Study guide: a nanobody against a cold-shock domain

The target is a cold-shock DNA-binding domain protein from Paenibacillus, and the chain shown may be one domain of it. Cold-shock domains are small β-barrel folds that bind single-stranded nucleic acids through exposed aromatic and basic side chains.

Target sequence: MEAETSSKRLTGTVRKFNDPKGYGFVDVDGTGERLFFHINESIEPGLGWLSYGERISFEIGEDAKGRNHAVKIKLIGGRK

The binder is a nanobody of 118 residues, numbered sequentially along the chain rather than by an antibody scheme.

Starting nanobody: QVQLQESGGGLVQPGGSLRLSCAASGSLSDDDLVGWYRQVPGKERELVATIYDGDITIFADSARGRFTISRGNAKNTVYLQMNNLKPEDTAVYYCWSAEDPFSSEETWGQGTQVTVSS

Backbone model:
């Protein structure tokens, strides 16, 4: 993994979350793009789940399969 | 163990359409991700589209707006409708499924060739 695309923070709304498996889907504001995410990409301590409609900020990452997914996930406004 | 079989590939002119089908030989759960990847020789397989729970879809940038994905009523068939095809869509298209998009536990079909050429 050599070159990194510069990432900027985006915002979006959680569309669905599979709590047992820890992954979900976020709709990116403004673009209509939808991304996978895993809750382990959260940078908020102790955040173990998200719900439909929750607002998050994130960056776009790309895995070795060329899939975009949300990384460095934080709740907008925080939840603690 | 689920087996995946693609069909519907072929030769088509630019601007044309193809519909790919993928039949699973066993049951796919509603929670399974199902979709399509493609591979151009010498390059890694890349995501084209996935569908979850019959209605949550994700598309690669190159496919968004041109392709649609749907799952058959019996939950063992997945379709990729490809419209406005371009030469850069030429690739082997693989049906794919996984229980978890981030797990290495995934199943691949054998692939079907799509060629977009004048």
């Amino acid at each position: 993994m050599e070159a990194e695309t510069s990432s900027k923070r985006l915002t979006g709304t959680v569309r669905k979350f599979n709590d047992p498996k820890g992954y979900g889907f976020v709709d990116v504001d403004g673009t209509g793009e939808r991304l996978f995410f895993h809750i382990n990409e959260s940078i908020e301590p102790g955040l173990g789940w998200l719900s439909y409609g929750e607002r998050i900020s994130f960056e776009i990452g790309e895995d070795a399969k060329g899939r975009n997914h949300a990384v460095k996930i934080k709740l907008i406004g925080g939840r603690k | 163990q689920v087996q995946l079989q693609e069909s519907g590939g072929g030769l088509v002119q630019p601007g044309g359409s193809l519909r790919l089908s993928c039949a699973a030989s066993g049951s796919l759960s509603d929670d399974d991700l199902v979709g399509w990847y493609r591979q151009v020789p010498g390059k890694e397989r890349e995501l084209v589209a996935t569908i979850y729970d019959g209605d949550i879809t994700i598309f690669a940038d190159s496919a968004r707006g041109r392709f649609t994905i749907s799952r058959g009523n019996a939950k063992n068939t997945v379709y990729l409708q490809m419209n406005n095809l371009k030469p850069e869509d030429t690739a082997v298209y693989y049906c794919w499924s996984a229980e978890d998009p981030f797990s290495s536990e995934e199943t691949w079909g054998q692939g079907t060739q799509v060629t977009v050429s004048s």

The site on the target is mostly strand. Its center is aromatic (Y23, F25, F36, F37, with H38 beside them), and basic residues surround it (R15, K16, K21, R34, K65, R67). E33 is an acidic exception. In the starting design, the binder's L33 in CDR1 packs on the target's F25 and F36, CDR2 lies across F25, R34 and their neighbors, and CDR3 reaches Y23, F36, F37 and H38. Structures and binding effects alike are computed, the effects by scoring model-built interfaces; nothing here is measured. Each mutant below is compared with the template, the best design so far.

1. What does F102Y do? F102 sits in CDR3 of the binder and packs on the target's Y23, F36, F37 and H38.
Result: Predicted binding is improved, and the mutant becomes the template. Y102 keeps all that packing, and its side chain adds hydrogen bonds to the backbone of F37 and H38 and to H69. The binder's P101 also gains a backbone hydrogen bond to K65. The likely reason is that tyrosine stays aromatic while adding a polar group.

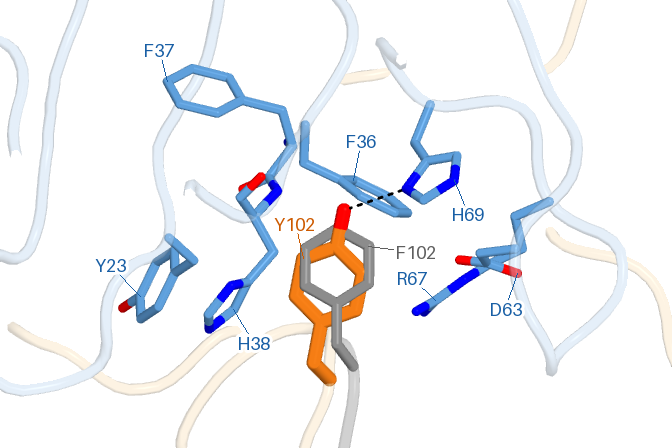
F102Y in close-up, old side chain gray and new one orange, with target residues Y23, F36, F37, H38, D63, R67 and H69 in blue. Here and below, any dashes link polar atoms that lie close in one sampled model; the text counts only contacts that most of the models share.

2. Does G54E matter? G54 is in CDR2 and has no steady contact with the target.
Result: Computed binding is essentially unchanged, so the template stays as it is. E54 finds no steady partner either, which fits a swap that is predicted to be harmless.

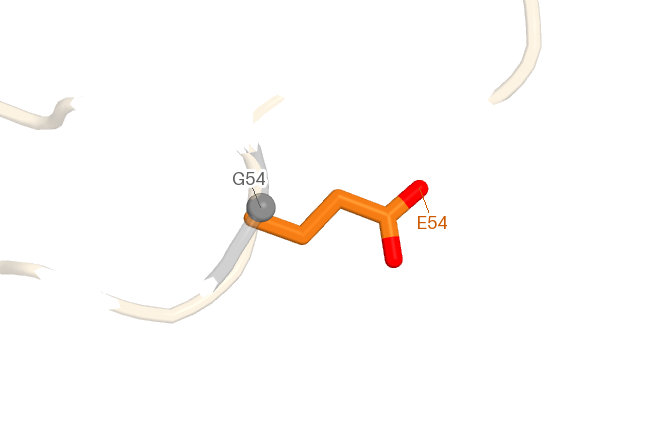
G54E in close-up, with no target residue close enough to be drawn.

3. What happens with Y52S/I56M/Y102A? In CDR2, Y52 packs on the target's K16 and F25, and I56 on R15, F25 and R34. In CDR3, Y102 has the packing and hydrogen bonds described in the first trial.
Result: The combination is predicted to be highly damaging, and the template is kept. The model gives no reliable placement for the mutant, so there are no new contacts to read. Two aromatic side chains are lost at once, which may contribute, but the trial cannot divide the blame among the three swaps.

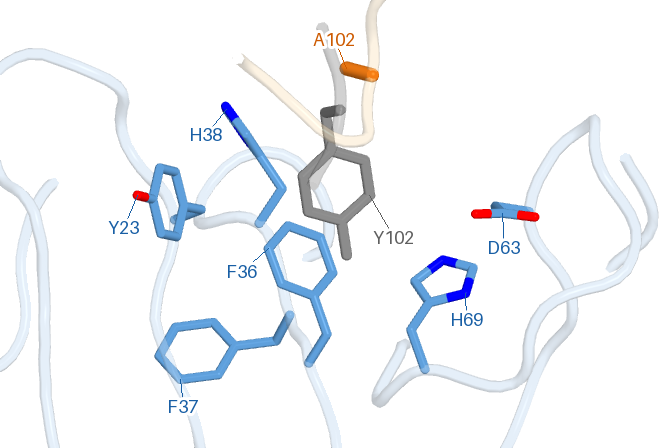
Y102A in close-up, with target residues Y23, F36, F37, H38, D63 and H69.

4. How does S103R fare? S103, next to Y102 in CDR3, makes a backbone hydrogen bond to the target's K65.
Result: Computed binding goes down, and the template does not change. R103 keeps the backbone bond, and elsewhere Y52 gains a hydrogen bond to N18 while D53 packs on K16. These contacts do not explain the drop; perhaps a large charged side chain suits this spot less well than a small one.

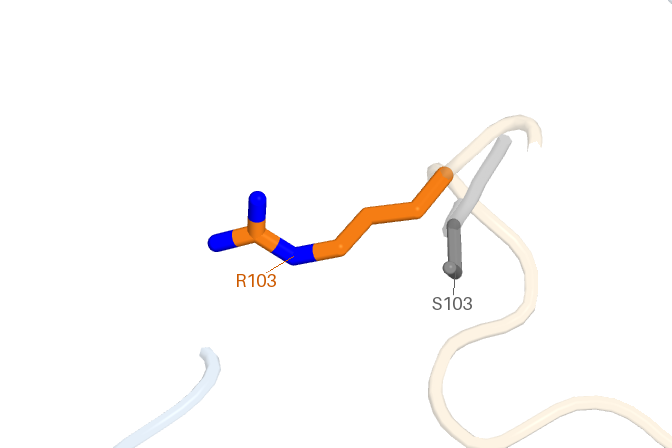
S103R in close-up, with no target residue close enough to be drawn.

5. Can an aromatic replace an acid in D100F? D100, in CDR3, packs on the target's K21 and Y23.
Result: The swap is predicted to be very harmful, so D100 remains in the template. No trustworthy pose emerges for the mutant. A plausible reason is that phenylalanine removes a negative charge beside the positive K21.

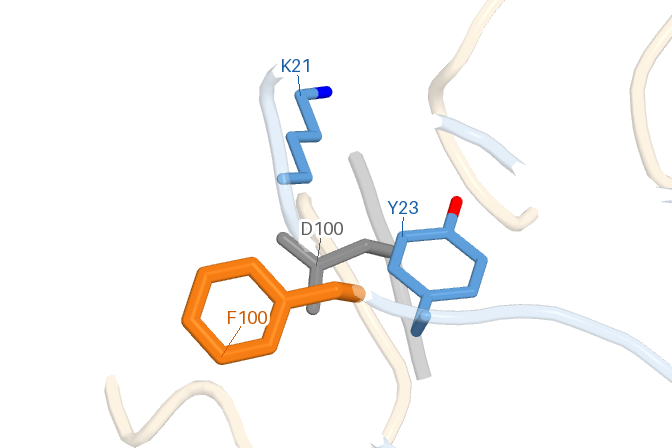
D100F in close-up, with target residues K21 and Y23.

6. Is a greasy side chain enough at 102, as in Y102L? Y102 packs on the target's Y23, F36, F37 and H38 and hydrogen-bonds to the backbone of F37 and H38 and to H69.
Result: Predicted binding is greatly reduced, and the template keeps Y102. The model cannot place the mutant dependably. Leucine is neither aromatic nor able to hydrogen-bond through its side chain, so it probably offers this site too little.

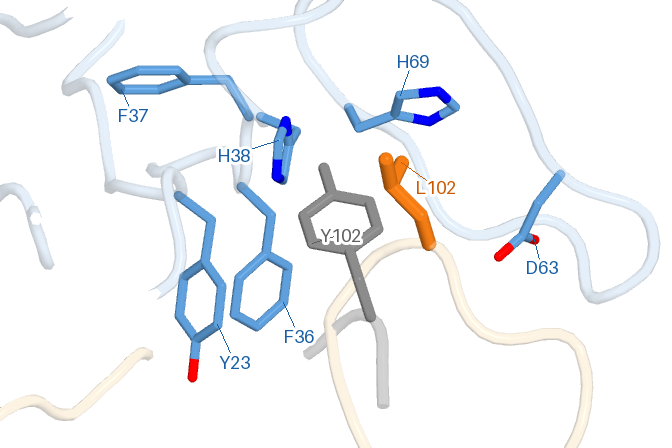
Y102L in close-up, with target residues Y23, F36, F37, H38, D63 and H69.

7. What do three neighboring CDR2 swaps, Y52H/D53E/G54E, do together? Y52 packs on the target's K16 and F25, while D53 and G54 have no steady contact in this template.
Result: Together they are predicted to be advantageous, and the mutant becomes the template. H52 still packs on K16 and F25, E53 now packs on K16 and forms a salt bridge with it, and E54 remains without a steady contact. The longer acid at 53 may help by reaching the lysine, but no single swap can be given the credit.

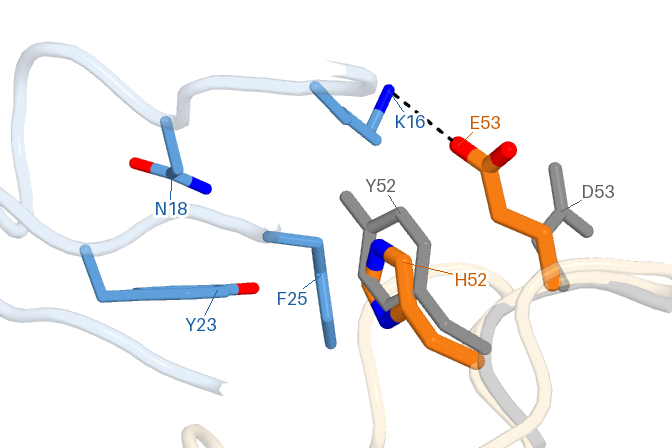
Y52H and D53E in close-up, with target residues K16, N18, Y23 and F25.

8. What if a hydrophobic contact is trimmed by L33A? L33, in CDR1, packs on the target's F36.
Result: Computed binding goes up, and the mutant is the new template. A33 touches nothing steadily, yet L47 and H52 now pack on F36 and E53 hydrogen-bonds to Y23. In exchange, T50 loses its packing on F36, H52 its packing on K16, and E53 its salt bridge with K16. The smaller side chain may let its neighbors resettle, though this mixed exchange does not fully explain the gain.

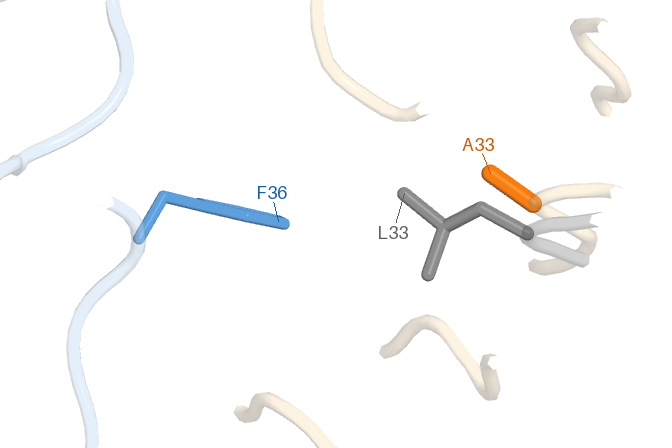
L33A in close-up, with target residue F36.

9. Does Y102L behave differently in the new template? Y102 still has the same packing and hydrogen bonds to the target.
Result: It is again predicted to be severely damaging, and the template stands. This time the contacts can be read: L102 packs on Y23, F36 and H38 but loses F37 and every hydrogen bond. D31 gains a salt bridge with K21, while L47 and H52 lose F36 and E53 loses its packing on K16. Leucine's lack of both aromatic and polar character again fits the loss.

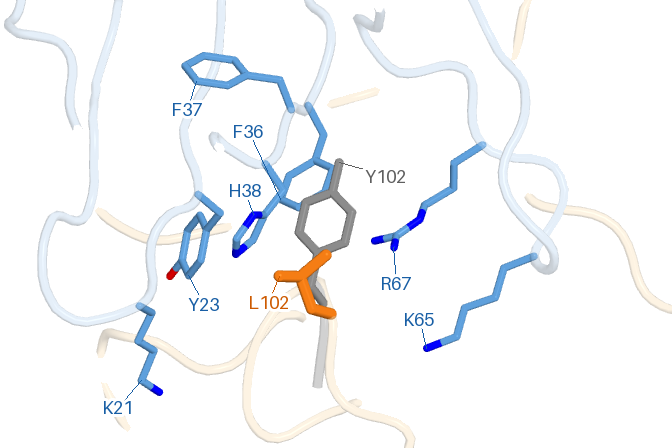
Y102L in close-up in the later template, with target residues K21, Y23, F36, F37, H38, K65 and R67.

10. What does E54P do? In this template, E54 in CDR2 does have partners: it forms salt bridges with the target's R15 and K16 and packs on K16.
Result: Predicted binding falls sharply, and E54 is retained. The mutant has no dependable pose. Proline carries no charge to pair with the two basic residues, and its rigid ring may also disturb the loop.

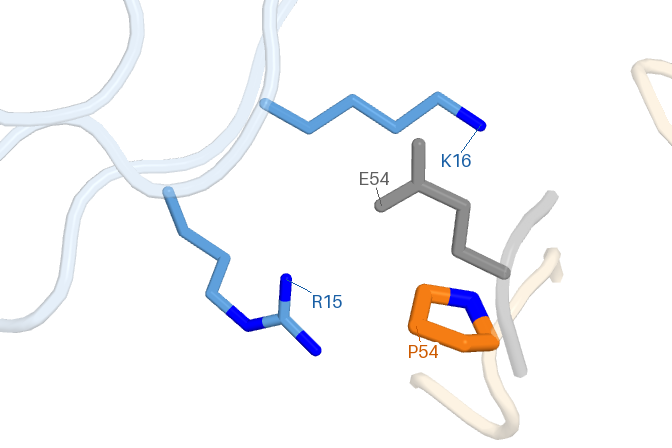
E54P in close-up, with target residues R15 and K16.

11. What is tyrosine's hydroxyl worth, as tested by Y102F? The two side chains differ only in that group, and Y102 both packs and hydrogen-bonds at the target.
Result: The swap is predicted to be harmful, though less so than leucine at this position, and the template keeps Y102. F102 packs on Y23, F36, F37 and H38 just as before, but the hydrogen bonds to F37, H38 and H69 are gone. Their loss is the likely reason.

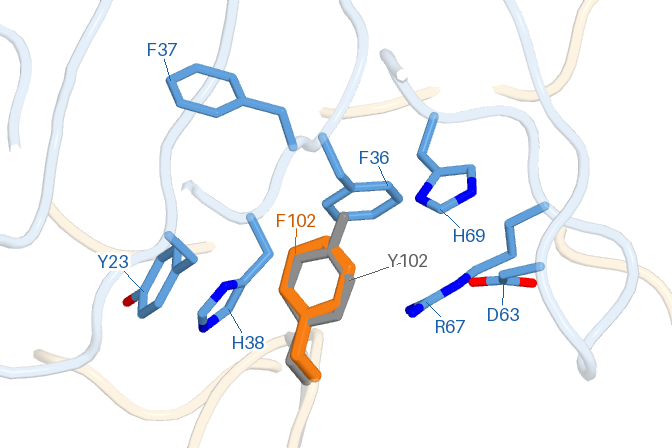
Y102F in close-up, with target residues Y23, F36, F37, H38, D63, R67 and H69.

12. How does T50R/I58T/P101R fare? In CDR2, T50 makes only marginal contact with the target's F36, while I58 packs on F25, R34, L35 and F36. In CDR3, P101 packs on Y23 and F36 and makes a backbone hydrogen bond to R67.
Result: The combination is predicted to be very damaging, and the template is unchanged. No new contacts can be trusted. Two of the swaps put positive charge into a largely basic site, which may hurt, but the three effects cannot be separated.

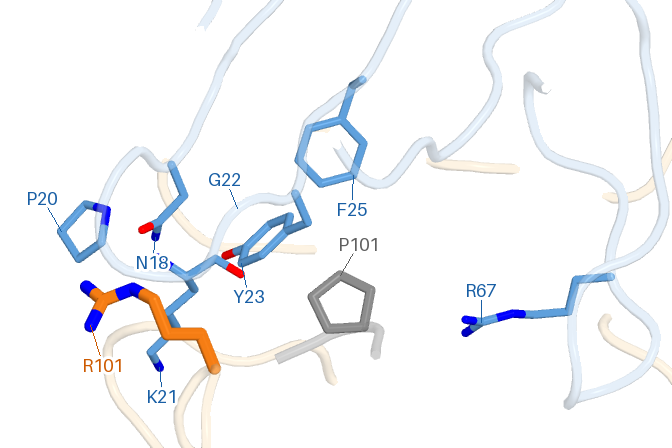
P101R in close-up, laid onto the earlier design's pose, with target residues N18, P20, K21, G22, Y23, F25 and R67.

13. What about H52Y/I56L/Y102D? H52 packs on the target's F25 and F36, I56 on R15, K16, F25 and R34, and Y102 holds its usual packing and hydrogen bonds.
Result: Computed binding drops steeply, so none of the swaps is carried forward. The pose is unreliable. Losing the aromatic ring at 102 is a plausible contributor, but the trial does not isolate it.

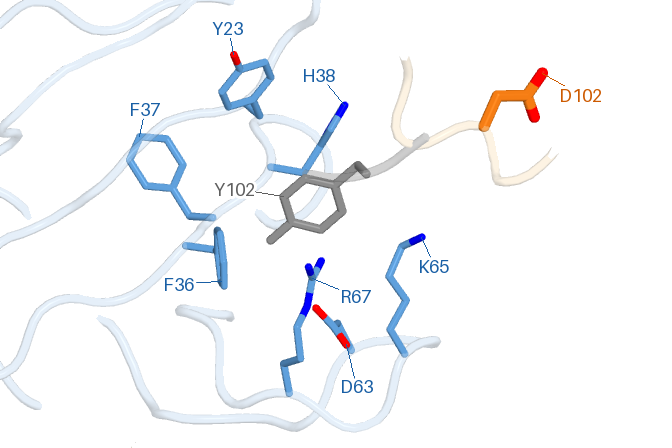
Y102D in close-up, laid onto the earlier design's pose, with target residues Y23, F36, F37, H38, D63, K65 and R67.

14. Would an acid near a lysine help, as in S103D? S103 makes a backbone hydrogen bond to the target's K65.
Result: No; the swap is predicted to be strongly harmful, and S103 stays. D103 has only a glancing contact with K65 and the backbone bond is gone. L47 also loses F36, and both E54's salt bridge with R15 and I56's packing on R15 disappear. Opposite charge alone evidently does not make up for these losses in the model.

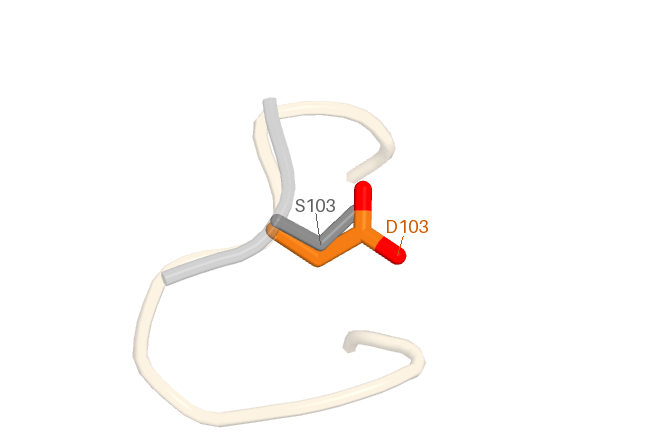
S103D in close-up, with no target residue close enough to be drawn.

15. How much does one methylene group count in I56V? I56 packs on the target's R15, K16, F25 and R34.
Result: A great deal, by prediction: binding is strongly reduced, and the template keeps I56. V56 packs only on F25, L47 loses F36, and E54 loses its salt bridge with R15. The smaller side chain probably covers too little of the surface.

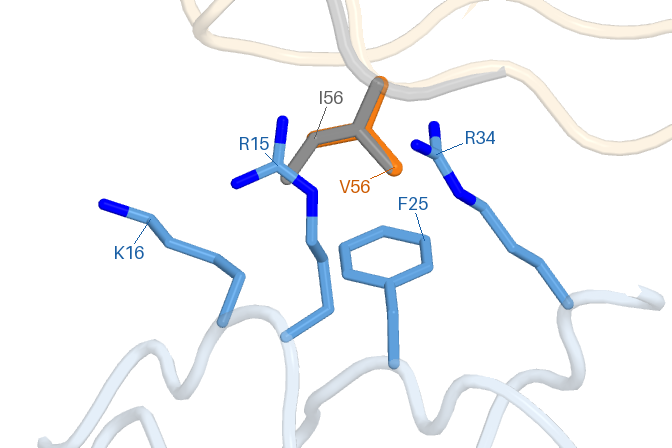
I56V in close-up, with target residues R15, K16, F25 and R34.

16. What does T57K/P101L/Y102G do? T57 in CDR2 makes a backbone hydrogen bond to the target's R34, P101 packs on Y23 and F36 with a backbone hydrogen bond to R67, and Y102 packs and hydrogen-bonds as before.
Result: The trio is predicted to be extremely harmful, and the template remains. There is no reliable pose to interpret. Glycine removes the whole side chain at 102, a likely contributor, but the other two swaps may share the blame.

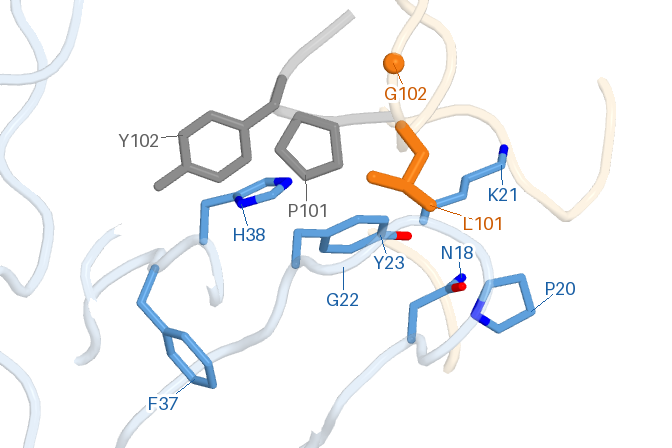
Y102G and P101L in close-up, laid onto the earlier design's pose, with target residues N18, P20, K21, G22, Y23, F37 and H38.

The best design overall is the mutant from trial 8, which carries L33A/Y52H/D53E/G54E/F102Y relative to the start. Its computed binding is far above the starting design's.

Final design: QVQLQESGGGLVQPGGSLRLSCAASGSLSDDDAVGWYRQVPGKERELVATIHEEDITIFADSARGRFTISRGNAKNTVYLQMNNLKPEDTAVYYCWSAEDPYSSEETWGQGTQVTVSS

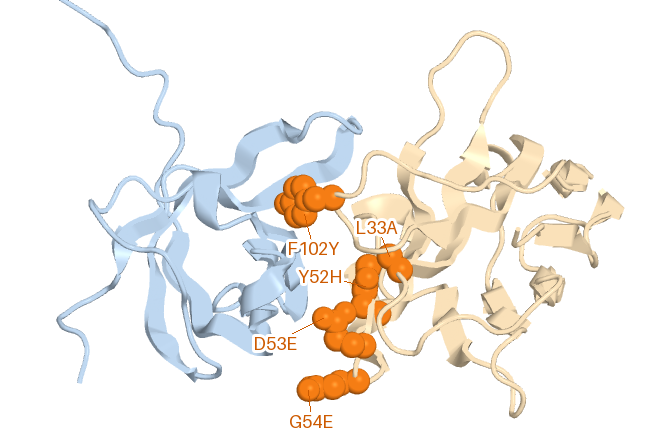
The whole final complex, target pale blue and binder pale orange, with the side chains that differ from the start shown as orange spheres.

What does this target want from a binder? The predictions favor an aromatic side chain that can also hydrogen-bond at 102, against Y23, F36, F37 and H38. Tyrosine beats phenylalanine in both directions, leucine fails twice, and alanine, aspartate and glycine appear only in failed combinations. At 56 they favor the full bulk of isoleucine over R15, K16, F25 and R34; valine falls short, while methionine and leucine were tried only alongside other swaps.

The basic rim favors acids, but only in suitable places. D100 beside K21 is better kept than replaced by phenylalanine. E53 and E54 face K16 and R15 in the final model; E54 was neutral when first tried alone, and proline there is costly later. H52 and E53 arrived together, so their separate worth is unknown. At 103, small serine with its backbone bond to K65 is preferred to either arginine or aspartate. At 33, alanine is preferred to leucine, so more hydrophobic bulk is not always better.

T50, T57, I58 and P101 were changed only in failed groups, so keeping them is cautious rather than proven. What the predictions advise against is shrinking 56, stripping 102 of its ring or its hydroxyl, and placing a charge at 103. The binder's D61, close to the target's like-charged E33, was never varied and remains an open question.